A single leucine on the target, a helix-turn-helix transcriptional regulator from Comamonadaceae, lay at the heart of the binding site, where the first and third helices of a 63-residue minibinder closed around it.

Target sequence: MTPQQQKRIAKAVGALIARARAQTQMTQEDVAEALEVGAETVSRIERGMVPPTLARLFEFAELFGCRVDELLLEASNRSADQAAAIASQLAELNPDDRAMVANIVNQMATHLRAKKLQTKRQH

Starting binder sequence: SEFESMSQEELDSYLFLYLVAAVKDYKENGSFGPFEEFLEEAKDYVSEEFYELAVKLVESIKN

Co-folded model of the target and the binder:
Amino acid sequence: MTPQQQKRIAKAVGALIARARAQTQMTQEDVAEALEVGAETVSRIERGMVPPTLARLFEFAELFGCRVDELLLEASNRSADQAAAIASQLAELNPDDRAMVANIVNQMATHLRAKKLQTKRQH
Amino acid sequence: SEFESMSQEELDSYLFLYLVAAVKDYKENGSFGPFEEFLEEAKDYVSEEFYELAVKLVESIKN
């Protein structure tokens, strides 16, 4: 693995950690206190200056309430991957709530498709 | 061997980066490629903590 590849991975992982932290509304100091490290250590990891150890990565995931692999790779924007993520969320709902969410998704998709067709006609 | 020329810290860091690439391969192709076999070859050279957590992560991702 080249130094350039190592830098790219460290930056990607750091950005994912920063995003997960922001989603929990924690500051870098809050994280540093919780993990008993210096705030500069958290900052360096998030900026991709140094990769976290695997042990540290597990600690971040536990603190943020997310899976470890969510801190390793960006979520895919492929429609199939997005559909799988939605299906996982629906599986946690009872049948009535699942049906309601599915209906809302269908209405939104229909609206957005109609909007897209309207835009094409204006050309 | 490659393991004998690396400190434990260097090998842990190298295998962490390899693990990131292997997780990407698994999500795209359904396979960790040679990573699991390589991890077993490196078992006596990496830290015990790294080995245990790497195995835990691989098992978590498969489920």

That leucine, Leu54, belonged to a largely hydrophobic target surface that included Ile9, Pro51, Leu57, Phe58, Val68, Leu72 and Leu73, with the acidic Asp69 alongside. In each round, a script mutated the parent sequence, meaning the best binder found so far. Every structure and binding outcome here is a prediction from a modelled interface, not a measurement.

## Round 1: F16P

F16P replaced a phenylalanine in binder helix 1 that rested against the target's Pro51, Leu54, Leu57 and Leu72. The model estimated that the mutation greatly diminished binding, and it could no longer place the binder reliably. Proline probably did double damage, removing a broad hydrophobic contact and interrupting the helix's backbone hydrogen bonds.

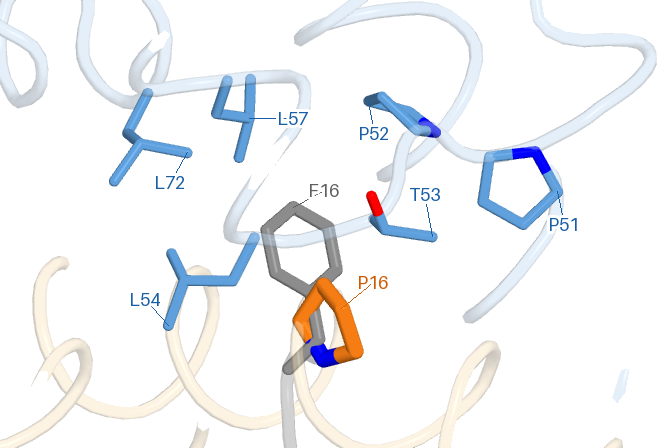
F16P near target Pro51, Leu54, Leu57 and Leu72, with the old side chain gray, the new one orange and target residues blue. Only one of the repeated predictions is pictured each time, with dashes for its possible hydrogen bonds; the description keeps to bonds found in a majority of the models.

## Round 2: K27R and A54V

Binder Lys27, in helix 1, touched target Leu73 and formed a salt bridge with Asp69, while binder Ala54, in helix 3, grazed target Leu54. With K27R and A54V, the modelled complex seemed far more loosely bound. Arg27 left target Asp69 and hydrogen-bonded to the Leu73 backbone, and Val54 pressed against target Leu54. Either larger side chain may have fitted poorly.

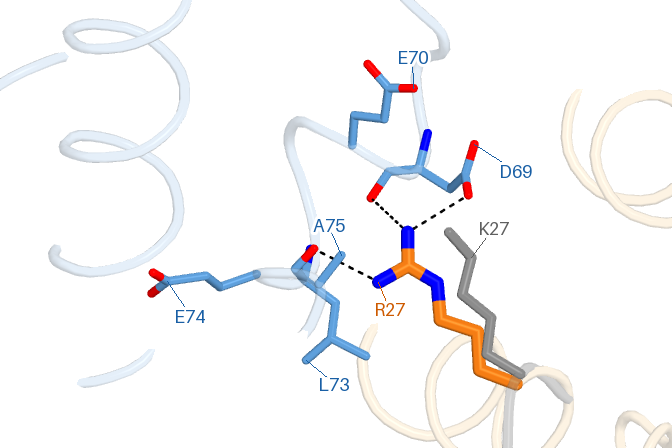
K27R near target Asp69 and Leu73, with the old binder laid onto the new pose.

## Round 3: F38Y

F38Y added a hydroxyl to a ring in binder helix 2 that had no lasting contact with the target. Against the parent sequence, it was predicted to make a better binder, and it was carried forward. Tyr38 also stayed off the interface, although binder Val23 gained contact with target Leu72. Any benefit was presumably indirect, perhaps through the packing of the binder's own helices.

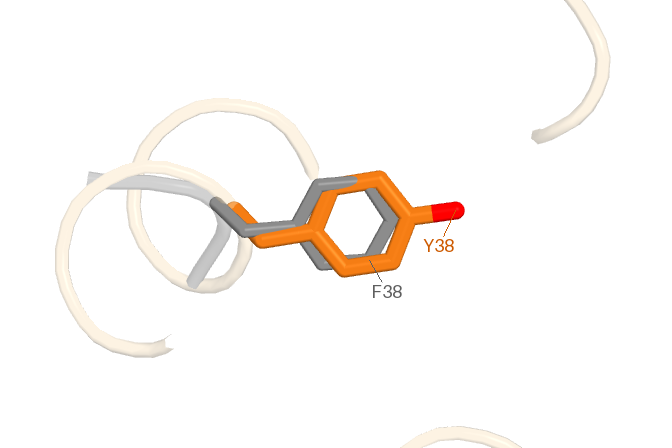
F38Y, with no target residue near enough to be drawn.

## Round 4: F16V, V23Y and L53F

Binder Phe16 lay against target Pro52, Leu54 and Leu57, Val23 against target Leu72 and Leu73, and Leu53 against target Leu54, Ala55 and Phe58. For F16V, V23Y and L53F together, predicted affinity went sharply down. The new side chains lost target Pro52, Leu72 and Ala55, respectively, and binder Lys27 lost its salt bridge. Redistributing bulk probably spoiled the fit, though no single mutation could be blamed.

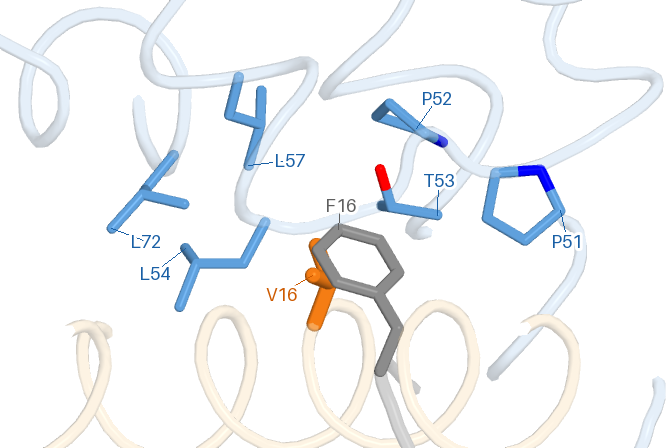
F16V near target Pro52, Leu54 and Leu57.

## Round 5: L19F and A54S

L19F and A54S changed two binder neighbors of target Leu54, with Leu19 packed against it and Ala54 just within reach. In the calculations, the pair appeared to compromise binding severely, and no dependable arrangement of the complex emerged. A larger ring may have crowded the target leucine, or a hydroxyl may have suited its nonpolar surroundings poorly.

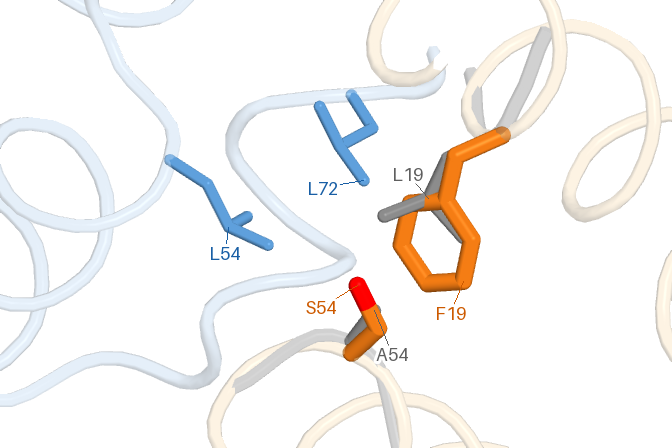
L19F and A54S near target Leu54 and Leu72, with the variant laid onto the earlier design's pose.

## Round 6: S13I

S13I replaced a serine in binder helix 1 that had no regular partner on the target. The model estimated that the mutation diminished binding. Ile13 only brushed target Pro51, so it may have added hydrophobic bulk for little return.

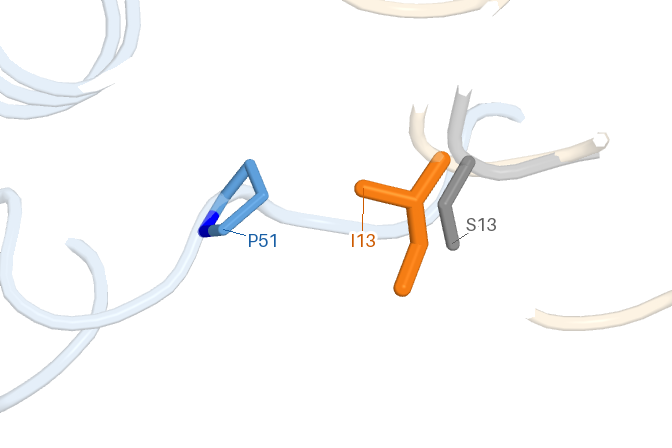
S13I near target Pro51.

## Round 7: V20S, N29T and L57I

Binder Val20 touched target Ile9, Asn29 made no persistent contact, and binder Leu57 met target Phe58 and Val68. With V20S, N29T and L57I, the modelled complex seemed more tightly bound, and all three entered the parent sequence.

Ser20 lightly touched target Ile9, Val13, Leu72 and Leu73, Thr29 stayed clear, and Ile57 added target Leu54 to the position's earlier partners. Binder Tyr14 also reached target Met1 and Gln6, hydrogen-bonding to the Met1 backbone. A smaller residue at 20 and different branching at 57 may have let the helices settle better, but their contributions were not separated.

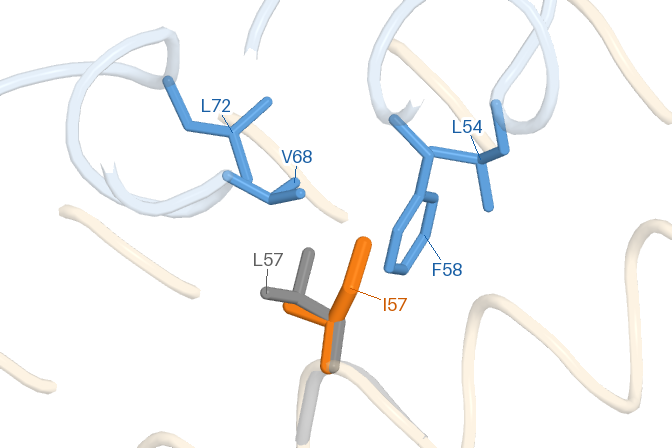
L57I near target Leu54, Phe58 and Val68, with the old binder laid onto the new pose.

## Round 8: V23I, K56R and I61V

The binder's Val23, Lys56 and Ile61 contacted the target's Leu72, Phe58 and Asp69, respectively. Against the parent sequence, V23I, K56R and I61V were predicted to leave a far poorer binder. Its placement became uncertain, leaving no contacts to explain why three chemically conservative mutations cost so much together.

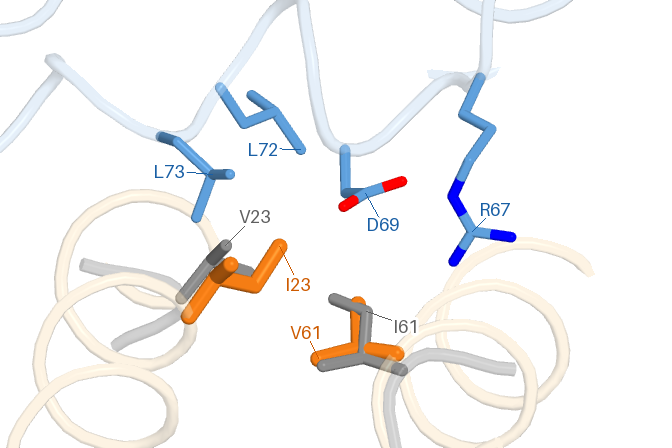
V23I and I61V near target Asp69, Leu72 and Leu73.

## Round 9: K27R

K27R was now tried alone, in a parent whose Lys27 hydrogen-bonded to the backbone of target Asp69 and Leu73. Predicted affinity fell steeply. Arg27 formed a salt bridge with target Asp69 and leaned on Leu73, but binder Val23 lost target Leu72, and binder Glu28 lost target Ala75 and Ser76. Arginine had now fared badly with and without the salt bridge, suggesting that its broad charged group was hard to accommodate.

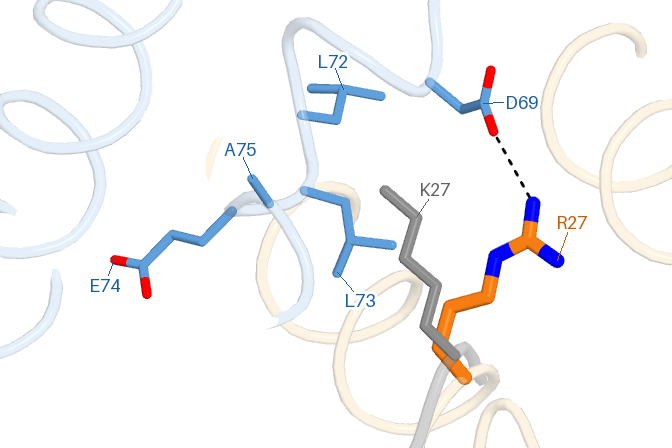
K27R near target Asp69, Leu72, Leu73 and Ala75.

## Round 10: S20D, E28D and F50H

Binder Ser20 skimmed target Ile9, Val13, Leu72 and Leu73, Glu28 engaged target Ala75 and Ser76, and Phe50 rested on target Leu54. As computed, S20D, E28D and F50H appeared to compromise binding badly.

The binder shifted. Asp20 hydrogen-bonded to the backbone of target Leu73 and Glu74, His50 bonded to target Thr53 and the Ala55 backbone, and Asp28 lost contact. Placing an aspartate's charge among hydrophobic residues may have cost more than the new hydrogen bonds repaid.

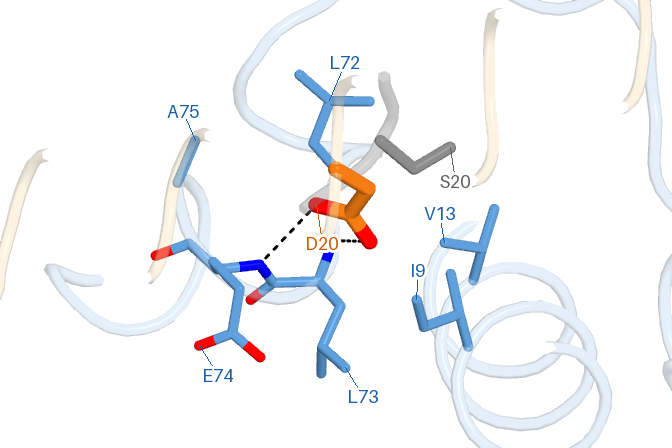
S20D near target Ile9, Leu72, Leu73 and Glu74.

## Round 11: D12N and L53N

Binder Asp12 had no steady partner, whereas Leu53 nestled against target Leu54, Ala55 and Phe58. The model estimated that D12N with L53N greatly diminished binding. Asn12 remained unengaged, Asn53 lost target Ala55, and binder Lys27 lost its hydrogen bonds to the target backbone. A polar amide at 53 may have weakened the packing in this particular parent, although the mutations were not separated.

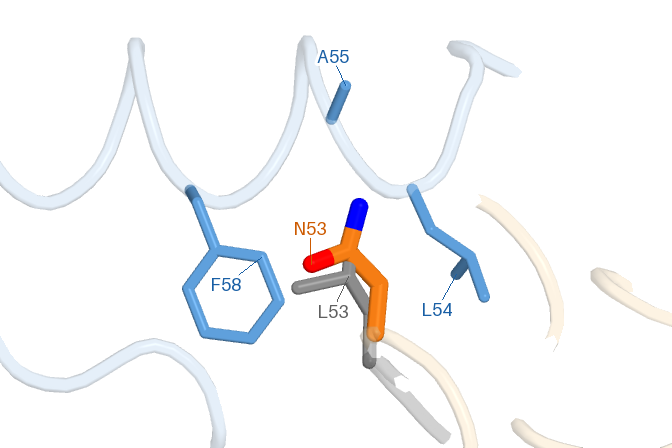
L53N near target Leu54, Ala55 and Phe58.

## Round 12: Y14T, F16Y and K27A

Along binder helix 1, Tyr14 met target Met1 and Gln6, Phe16 filled the hydrophobic patch around target Leu54, and Lys27 bonded to the target backbone. With Y14T, F16Y and K27A, the modelled complex seemed much more loosely bound, and its geometry was unreliable. The shorter side chains may have given up their contacts, or Tyr16 may have buried a hydroxyl unfavorably.

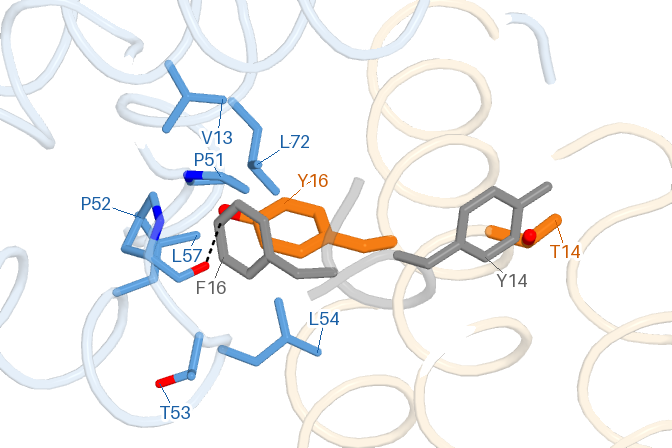
F16Y and Y14T near target Val13, Pro51, Leu54 and Leu72.

## Round 13: F16L

F16L changed only the binder ring that contacted target Val13, Pro51, Pro52, Leu54, Leu57 and Leu72. Against the parent sequence, it was predicted to give a much poorer binder, with no trustworthy docked position. Because leucine is hydrophobic and favors helices, the result suggested that the site needed phenylalanine's size and flat shape as well.

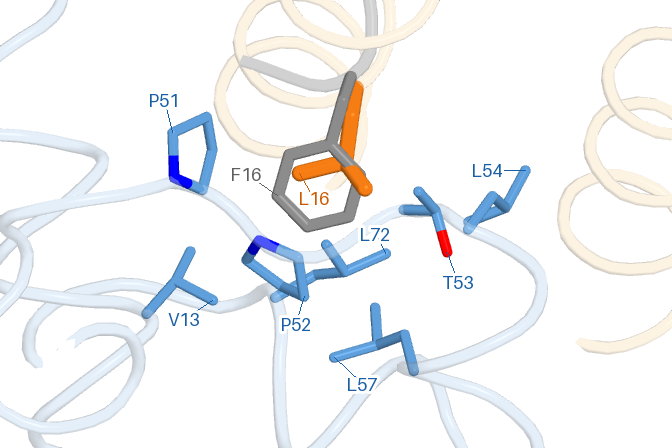
F16L near target Val13, Pro51, Pro52, Leu54, Leu57 and Leu72.

## Round 14: K24I

K24I replaced a lysine in binder helix 1 that lay against target Leu73. Predicted affinity dropped sharply, and the model could not settle on a bound arrangement. Lysine's flexible chain can touch a leucine while holding its charge in water, which a shorter, branched isoleucine probably could not imitate.

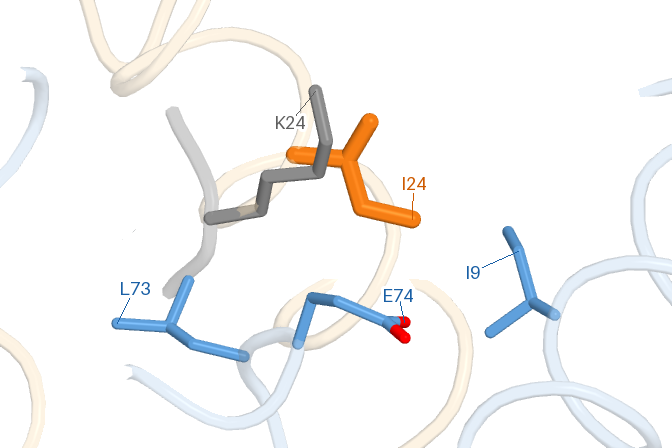
K24I near target Ile9, Leu73 and Glu74.

## Round 15: F50E and K56R

In binder helix 3, Phe50 touched target Leu54 and Lys56 touched target Phe58. In the calculations, F50E with K56R appeared to boost binding, and both were carried forward.

Glu50 contacted target Thr53 and Leu54 and hydrogen-bonded to the backbone of Leu54 and Ala55, while Arg56 stayed on target Phe58. Binder Asp12 and Leu15 also gained target Thr53 and Leu54, respectively. Backbone amides at the start of a helix are good partners for a carboxylate, so Glu50 plausibly capped this target helix, though Arg56 may have shared in the gain.

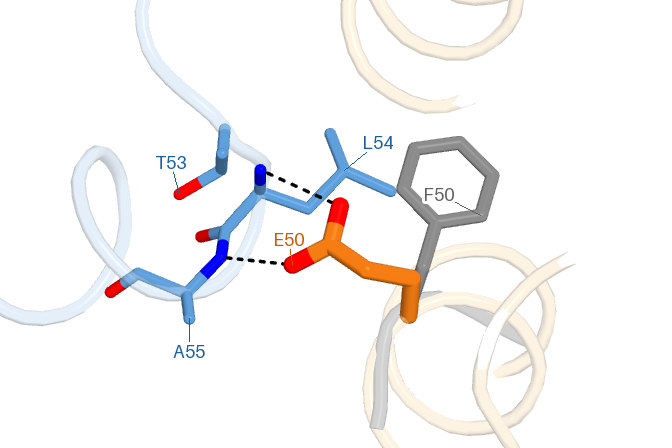
F50E near target Thr53, Leu54 and Ala55, with the old binder laid onto the new pose.

## Round 16: L17K

L17K replaced a binder leucine lying among target Met1, Gln6, Ile9, Ala10 and Pro51. The model estimated that the mutation diminished binding. Lys17 gained a hydrogen bond to target Gln6 but lost Ala10, and the bond probably did not offset bringing a charge onto a mostly nonpolar surface.

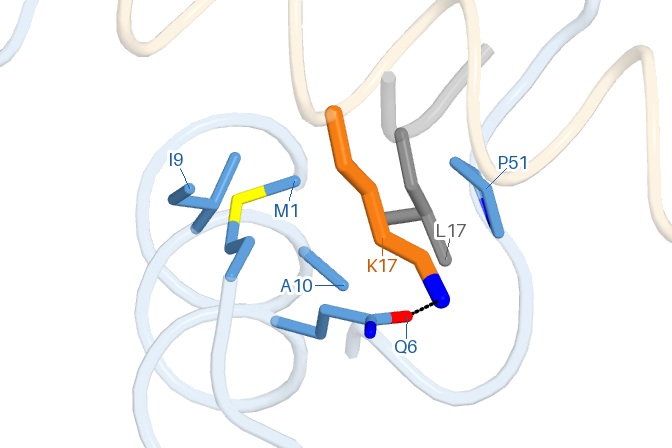
L17K near target Met1, Gln6, Ile9, Ala10 and Pro51.

## Round 17: E28K and L53N

Binder Glu28 now had no lasting contact, while Leu53 still met target Leu54, Ala55 and Phe58. With E28K and L53N, the modelled complex seemed about as tightly bound, and the parent sequence was retained. Lys28 stayed free, and Asn53 again lost target Ala55. The contrast with round 11 may have arisen because binder Glu50 now held that stretch of backbone, but the accompanying mutation also differed.

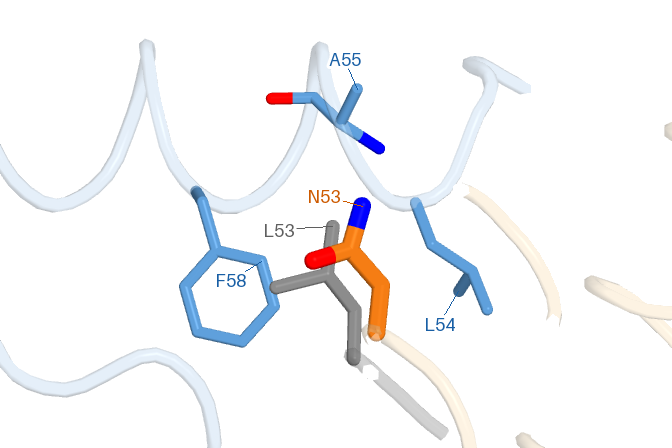
L53N beside target Leu54, Ala55 and Phe58.

## Round 18: D12N

D12N removed the charge from binder Asp12, which now rested on target Thr53. Against the parent sequence, it was predicted to leave binding essentially unchanged, and it was not adopted. The similarly shaped Asn12 kept the contact, suggesting that charge mattered little there.

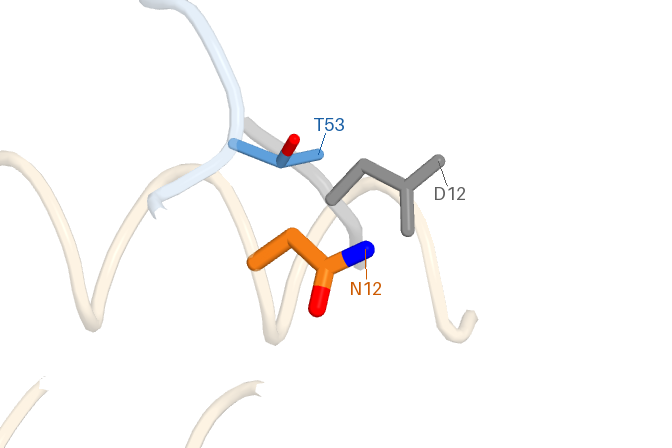
D12N near target Thr53.

## Round 19: D12N, S13I and L17K

Binder Asp12 touched target Thr53, Ser13 grazed target Pro51, and Leu17 covered the patch around target Ile9. For D12N, S13I and L17K together, predicted affinity went far down.

The binder shifted, with Asn12 bonding to the backbone of target Pro52 and Ile13 taking over Leu17's former partners. Lys17 kept only target Met1 and Ile9, and binder Glu50 lost its bond to the target Leu54 backbone. The new packing probably came at the expense of the binder's overall alignment.

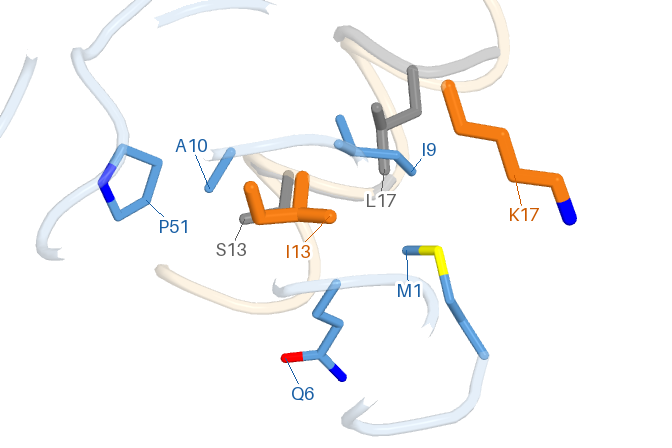
L17K and S13I near target Met1, Ile9 and Pro51, with the old binder laid onto the new pose.

## The final design

The best design was the one from round 15, carrying V20S, N29T, F38Y, F50E, K56R and L57I. It was predicted to bind far better than the starting design, and its interface was modelled with confidence.

Final binder sequence: SEFESMSQEELDSYLFLYLSAAVKDYKETGSFGPFEEYLEEAKDYVSEEEYELAVRIVESIKN

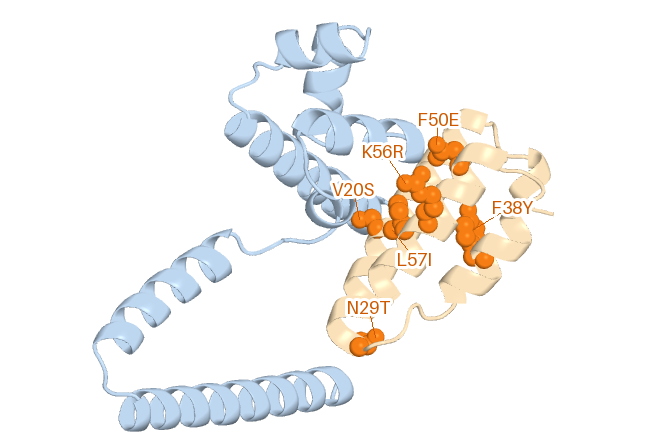
The final complex, with the target pale blue, the binder pale orange and side chains that differ from the start as orange spheres.

## What the target wants from a binder

The predictions favored a closely fitted hydrophobic center. In binder helix 1, position 16 called for phenylalanine against the patch around target Leu54, since every variant that replaced it fared far worse. Position 17 favored leucine over lysine near target Ile9. Binder Leu15 and Leu19 added packing on target Leu54, while Val23 and Lys27 met target Leu73.

In helix 3, the favored design placed glutamate at 50 against the backbone of target Leu54 and Ala55, with binder Leu53, Arg56 and Ile57 around target Phe58. Glu50, Arg56 and Ile57, like the small Ser20 in helix 1, were supported only in combinations. Tyr38 helped on its own, from outside the interface.

The predictions argued against proline or leucine at binder position 16, isoleucine at 13 or 24, lysine at 17 and arginine at 27. Less directly, they disfavored aspartate at 20 and extra bulk at 19, 23 and 54, while asparagine at 53 was tolerated in only one setting. New hydrogen bonds and salt bridges were no guarantee of better predicted binding, and the favored polar contacts were those that left the central hydrophobic packing in place.